Designing a minibinder against a Spiroplasma exonuclease domain-containing protein

The target is an exonuclease domain-containing protein from Spiroplasma, and the sequence used may be just one domain of it. Its site combines aromatic and aliphatic side chains with many charged ones, spread over helices, loops and a strand.

Target: MNKPSFIVIDFETANWLQIPCQVGIVTCEEGKITNRYETLISLPKGVSIDYKFTKIHKIRNQDLIGKPNFFELIPEIKSILTKGYTVIAHNAKFDMMVLKKALKLHDIEPFDFNFACSVDVIRSWFPGKFPRHSLKVLAEELGIKFLHHNALADSEATCEVLLKCFDTQEQFENALTYKKKRYRSFYEYCQS

Starting binder: FDPDFALNYALDRVMALKDTDPNRAMAEIDKFEAEQGEDDLNDQEKAIIESVKDQVQKKIDEQ

The two are predicted to dock like this:
């Protein structure tokens, strides 16, 4: 009966070092989006956006002028991610490594939350249902409108995909443990 | 089971090798890429691989 609750995070990155230049976070409570958080992130000195990355997300170095750096943003990000819901990323190994590296770069102690990968959870719960599990393909298969390549839009699309896949909080929680534990402590991940 | 067998392990090995043995560094990233199935890499991860290959190729060209 109760609709799912979870948080979705997505990062856009500047270069092969996975330095974040944008973050988007969606809080979903009982099937409704209750918070949207989006910000561009200024880069450390000497770091610029690689053109190969701008081709993907359309963020240019000039767009980051005057934006907060990651250190300035982390209290807000921490407050959202530690609210007590499972944090989901589409291809979570990427976004969790981005966050881990950014915390380490700024000498910030990791904080804790449980995270899981929407690709892993959907693929295991619905074997054979989708031809591929990229966000674009899942959105097309589920009738969700075409996505813009930015961190908030991708977080919103992931949220909508999850709500179309899982009708109840119980079903969503069962999928997180189907055949194995599919969620992990971020603090423990940072220690490994 | 290693949750980080993915790109980041390959990048660490490549970065350790690129200055001293760039041909082996290129072989490591090519091997990693060949092992990936559909949906294993997002667009940003693919861009990372291409950028790293460009850097390693520059080291090869400097030999």
């Amino acid at each position: 009966m109760n609709k799912p609750s979870f948080i979705v995070i997505d990062f856009e990155t500047a270069n092969w070092l996975q330095i974040p230049c944008q973050v988007g976070i969606v809080t979903c409570e009982e099937g409704k989006i209750t918070n949207r958080y989006e910000t561009l992130i200024s880069l450390p000195k000497g770091v610029s956006i690689d053109y190969k990355f701008t081709k993907i997300h359309k963020i240019r170095n000039q767009d980051l002028i005057g934006k907060p750096n990651f250190f300035e943003l982390i209290p807000e990000i921490k407050s959202i991610l530690t609210k007590g819901y499972t944090v989901i990323a589409h291809n979570a190994k990427f976004d969790m490594m981005v966050l881990k590296k950014a915390l380490k770069l700024h000498d910030i102690e990791p904080f804790d939350f449980n995270f899981a990968c929407s690709v892993d959870v959907i693929r295991s719960w619905f074997p054979g249902k989708f031809p591929r599990h990229s966000l674009k393909v899942l959105a097309e298969e589920l009738g969700i409108k075409f996505l813009h390549h930015n961190a908030l839009a991708d977080s919103e699309a992931t949220c909508e995909v999850l709500l179309k896949c899982f009708d109840t909080q119980e079903q969503f929680e069962n999928a997180l443990t189907y055949k194995k534990k599919r969620y992990r402590s971020f603090y423990e991940y940072c220690q490994s | 089971f290693d949750p980080d067998f993915a790109l980041n392990y390959a990048l660490d090995r490549v970065m350790a090798l690129k200055d001293t043995d760039p041909n082996r560094a290129m072989a490591e990233i090519d091997k990693f890429e060949a092992e990936q199935g559909e949906d294993d890499l997002n667009d940003q991860e693919k861009a990372i691989i291409e950028s790293v290959k460009d850097q390693v190729q520059k080291k090869i060209d400097e030999q």

The binder has 63 residues. Its third helix lies against target W16, F53, I56 and F94, while the preceding loop reaches K93, R132 and H133. All structures and binding effects here are computed, not measured. Each step is compared with the baseline, meaning the best design so far. Changes are always in the binder.

We begin with A47R, in helix 3, where alanine rests against target F53. Predicted binding drops sharply. No reliable pose emerges, so the new contacts are unknown, but a long cation may fit poorly beside an aromatic ring and the nearby target lysines. The baseline stays.

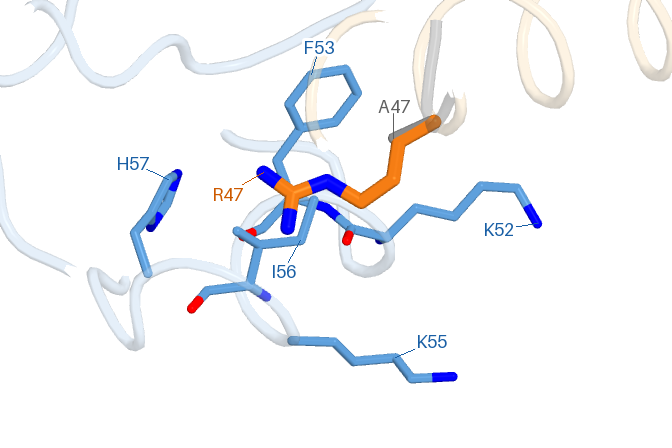
A47R overlaid on the earlier pose near target K52, F53, K55, I56 and H57, with the old side chain gray, the new one orange and target residues blue. These views use one predicted model apiece and draw its polar contacts as dashes; some don't hold up in repeat predictions, and the text doesn't count them.

Next is D39W/N42Y, in the loop before helix 3. D39 touches target R132 and H133 and hydrogen bonds to the H133 backbone, while N42 grazes N91 and F94. Modelled engagement fades badly, and the pair is dropped. Y42 reaches target N91 and S134, but W39 finds no lasting partner, and binder D40 loses its backbone bond to K93. Losing the loop's polar anchors is a plausible cause, though either change could be responsible.

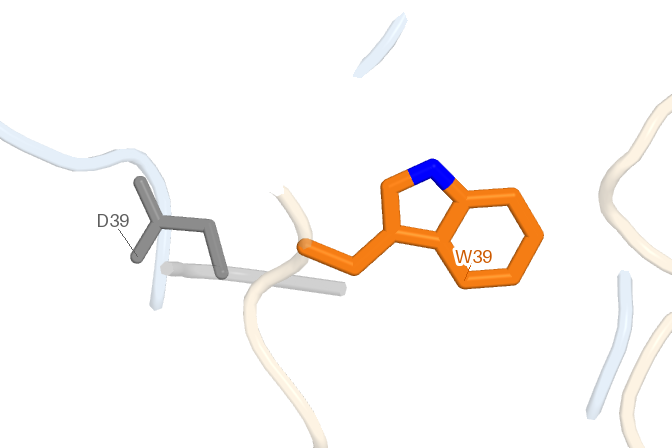
D39W, with the old binder overlaid on the new pose and no target residue close enough to draw.

A34G alters a helix 2 residue that has no steady contact with the target. The complex is predicted to be more stable, so this becomes the baseline. Glycine makes no contact either. Elsewhere, binder F5 picks up target S192 and N42 settles against F94, while Q44 loses some packing with E12. Any effect is presumably indirect, and the contacts don't really explain it.

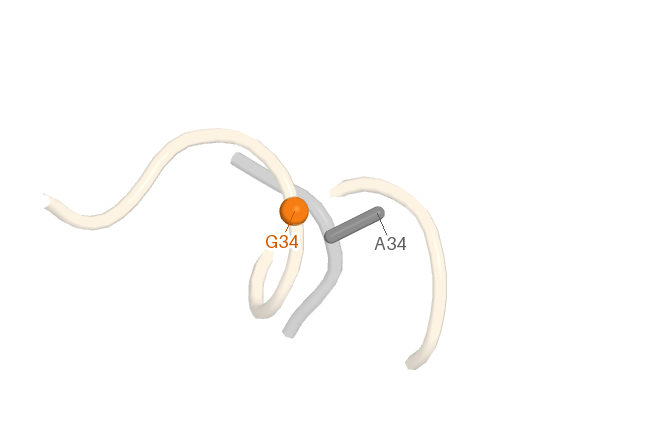
A34G, with no target residue close enough to draw.

Then comes F1Y/Q55M. F1, at the N-terminus, has no regular partner, and Q55 in helix 3 only brushes target W16. Make these changes and predicted binding goes up a lot, so both are carried forward. Y1 still has no partner, whereas M55 lies against W16. A flexible, nonpolar methionine suits an indole ring, which makes it the likelier contributor, but neither change is tested alone.

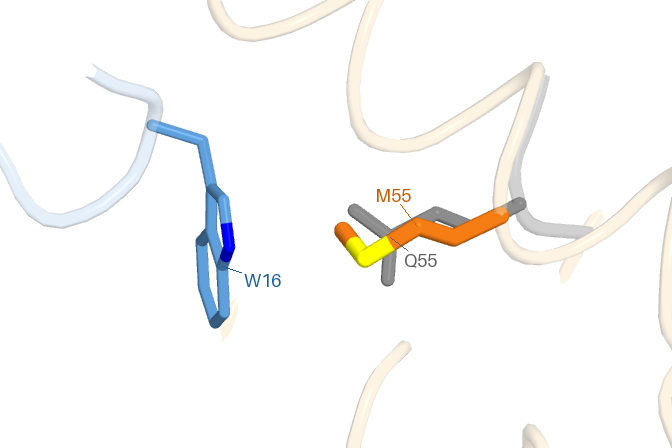
Q55M beside target W16.

F5M replaces a ring in the N-terminal loop that contacts target M97, Y189 and S192. Computed binding is flat, and F5 stays. Methionine keeps Y189 and reaches K100, while binder D2 gains a hydrogen bond to S192. The new contacts may offset the lost ones.

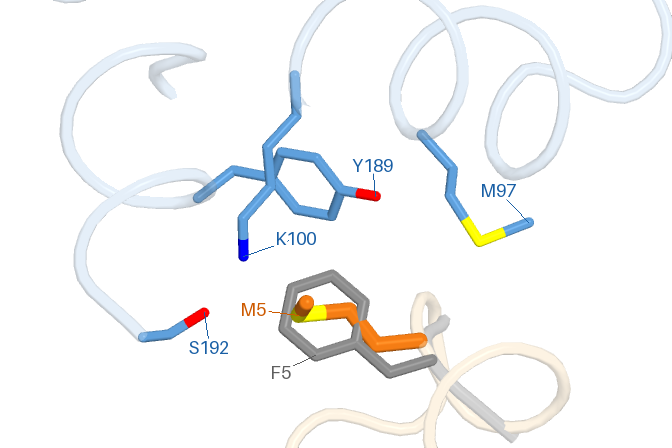
F5M among target M97, K100, Y189 and S192.

With E45P/V52A we return to helix 3. E45 hydrogen bonds to target N91, forms a salt bridge with K93 and touches F94, and V52 sits against W16. The variant's engagement is expected to weaken greatly, so it is discarded. P45 retains only F94, and A52 still touches W16. The pose moves, separating binder D2 and D4 from R184 and F5 from M97, with D2 pairing with K93 instead. Proline's inability to replace those polar bonds probably matters, although the smaller side chain at 52 may contribute too.

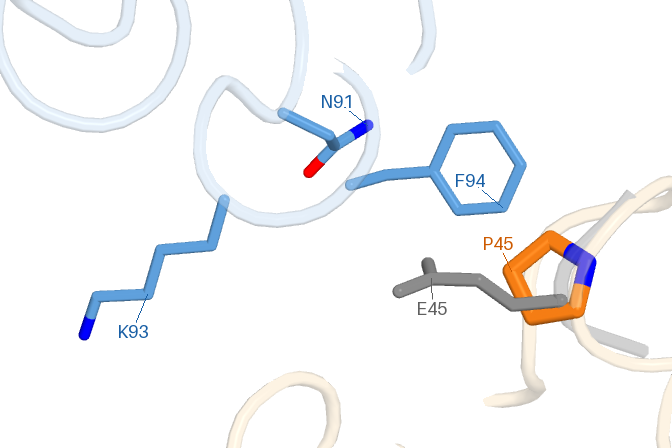
E45P near target N91, K93 and F94.

In D2N/N8Q, the first change removes a salt bridge to target R184. The second lengthens a helix 1 residue that hydrogen bonds to Q18 and touches M97. The modelled complex is about as stable as before, and the baseline holds. N2 bonds to S192, while Q8 keeps the old partners and adds a bond to K101. These bonds might compensate for the missing charge pair.

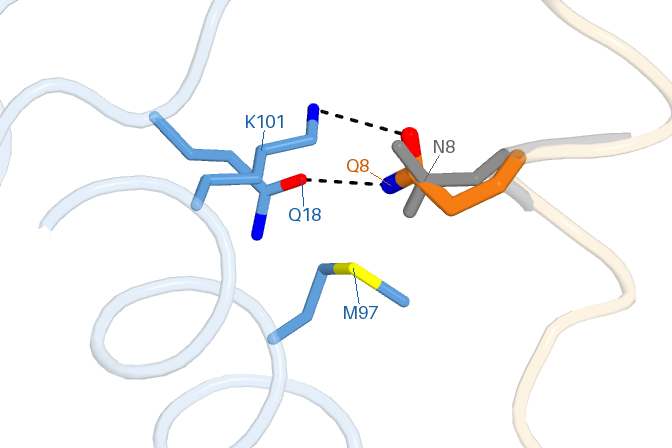
N8Q with target Q18, M97 and K101.

D2R reverses the charge on that same partner of target R184. Predicted binding goes down, and the change is not kept. R2 can hydrogen bond to S192, but it places a positive charge next to R184, so attraction likely gives way to repulsion.

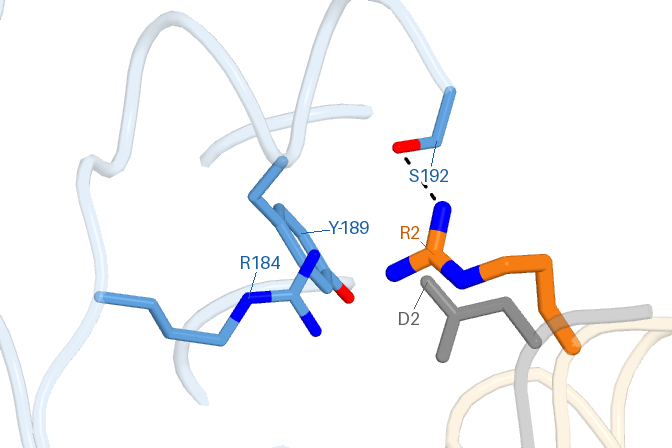
D2R near target R184, Y189 and S192.

D2M puts a nonpolar side chain in place of the aspartate paired with R184. Computed binding is again below the baseline, so D2 remains. Methionine has no stable contact, and binder D4 slips away from target K93. Repulsion is evidently not needed for a loss, and giving up the salt bridge with nothing in return may be enough.

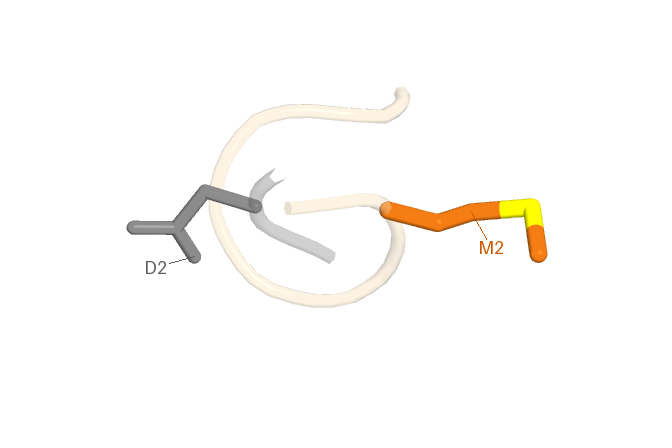
D2M, with the old binder overlaid on the new pose and no target residue close enough to draw.

D4S changes the neighbouring aspartate, which touches target K93 and also forms a salt bridge with R184. Engagement likely remains steady in the prediction, and the baseline is unchanged. Serine hydrogen bonds to R184, which may suffice while D2 supplies a negative charge.

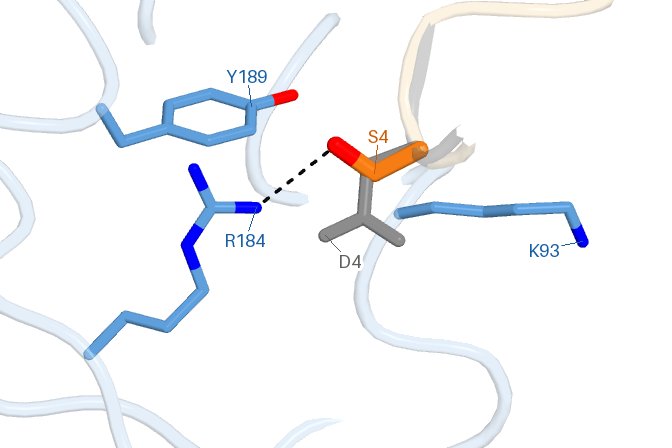
D4S near target K93, R184 and Y189.

D2N/F5L alters both the aspartate paired with target R184 and the ring spanning M97, Y189 and S192. The complex is predicted to be much less stable, and neither change is adopted. N2 has no steady partner this time, and L5 keeps only M97. Since D2N is tolerated alongside N8Q, suspicion falls on leucine's shorter reach, or on loosening both attachments of this loop at once.

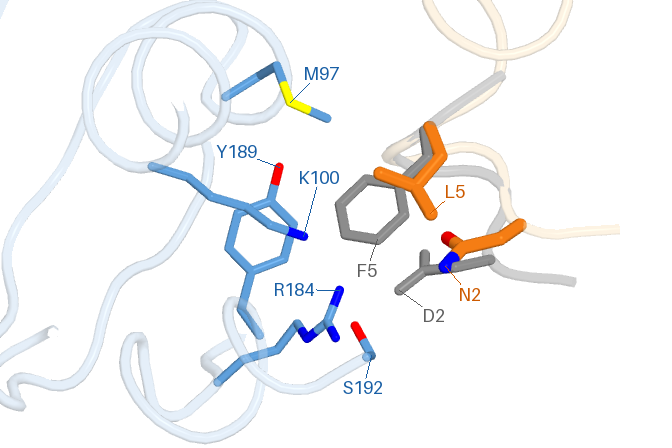
D2N/F5L near target M97, K100, R184, Y189 and S192.

Now take N8M/Q44Y. N8 bonds to target Q18 and touches M97. Q44, in helix 3, hydrogen bonds to E12, T13 and the backbone of F11 and T13, and leans on I56 and F94. Expected binding stays put, as does the baseline. M8 keeps only M97. Y44 retains a bond to E12 and lies against F53, I56, H57 and F94, so broader packing seems to make up for the lost hydrogen bonds.

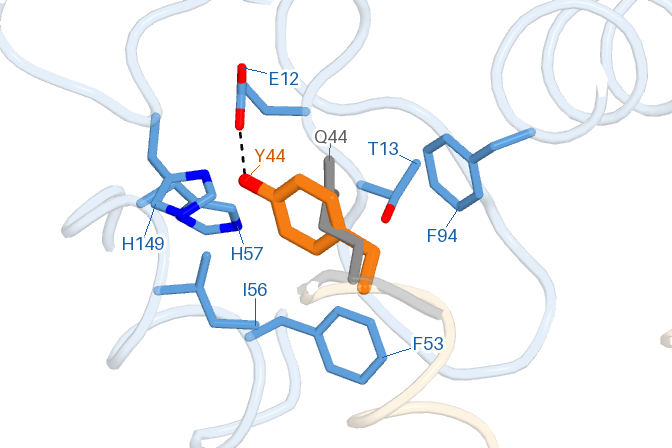
Q44Y among target E12, T13, F53, I56, H57, F94 and H149.

A47L/S51T enlarges the helix 3 alanine on target F53 and the serine hydrogen bonded to D50. Predicted binding is level with the baseline, and the pair is left out. L47 contacts K52, F53 and I56, while T51 trades D50 for W16. Target N91 now bonds to the backbone of binder D39 instead of to E45. Leucine fits here, which suggests that arginine's trouble is its charge or length.

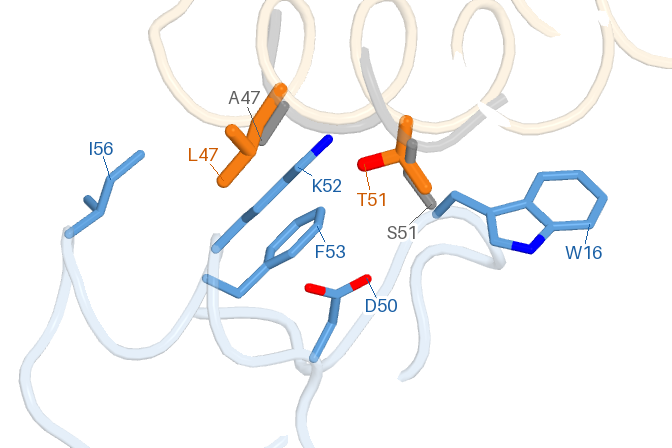
A47L/S51T near target W16, D50, K52, F53 and I56.

D40S changes a loop residue that hydrogen bonds to target K93 through its own backbone. Modelled engagement holds steady, so D40 stays. Serine makes the same bond, which probably explains the tolerance, although binder D39 loses a salt bridge to R123.

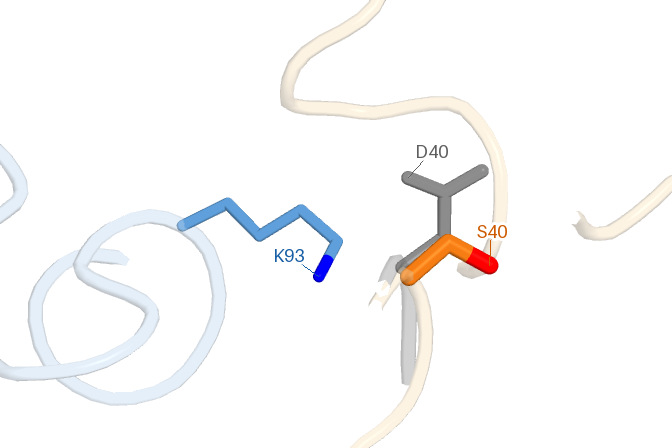
D40S beside target K93.

N8L removes the amide that bonds to target Q18 and touches M97. The computed complex is about as stable as before, and the change is not taken up. Leucine keeps just M97. Every variant at position 8 preserves that contact, and the Q18 bond appears dispensable.

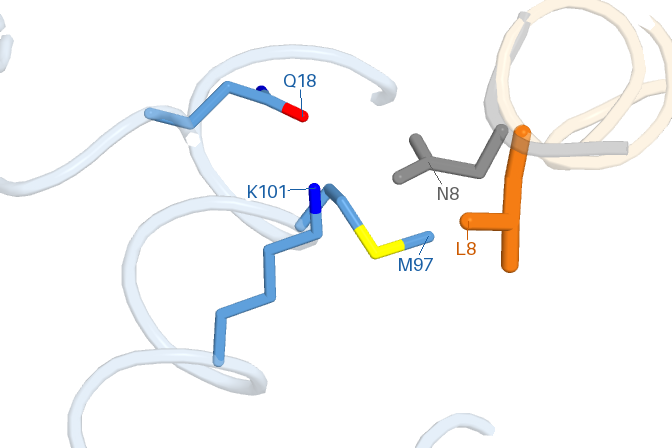
N8L near target Q18, M97 and K101.

The best design overall carries F1Y/A34G/Q55M. It is predicted to bind far better than the start, with a confidently modelled interface.

Final binder: YDPDFALNYALDRVMALKDTDPNRAMAEIDKFEGEQGEDDLNDQEKAIIESVKDMVQKKIDEQ

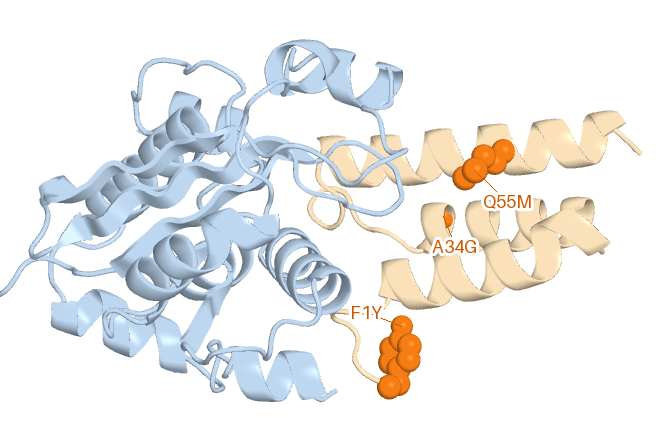
The whole final complex, with the target pale blue, the binder pale orange and side chains that differ from the start as orange spheres.

The predictions favor nonpolar coverage of target W16, supplied by binder M15, I48, V52 and M55, with I48 and alanine or leucine at 47 against F53. Around that patch, they favor acidic residues facing the target's basic ones: D2 at R184, D39 at R123 and H133, and E45 at K93. The evidence for 39, 45 and 55 comes from paired changes, and M15 and I48 are never varied.

Position 5 appears to need a side chain that reaches target Y189, such as phenylalanine or methionine. Position 44 can use glutamine's hydrogen bonds or tyrosine's packing, positions 4 and 40 accept serine, and position 8 is permissive. The models also favor G34, for unclear reasons. They argue against arginine at 47, arginine or methionine at 2, and the combinations D39W/N42Y, E45P/V52A and D2N/F5L, each of which strips away a polar anchor.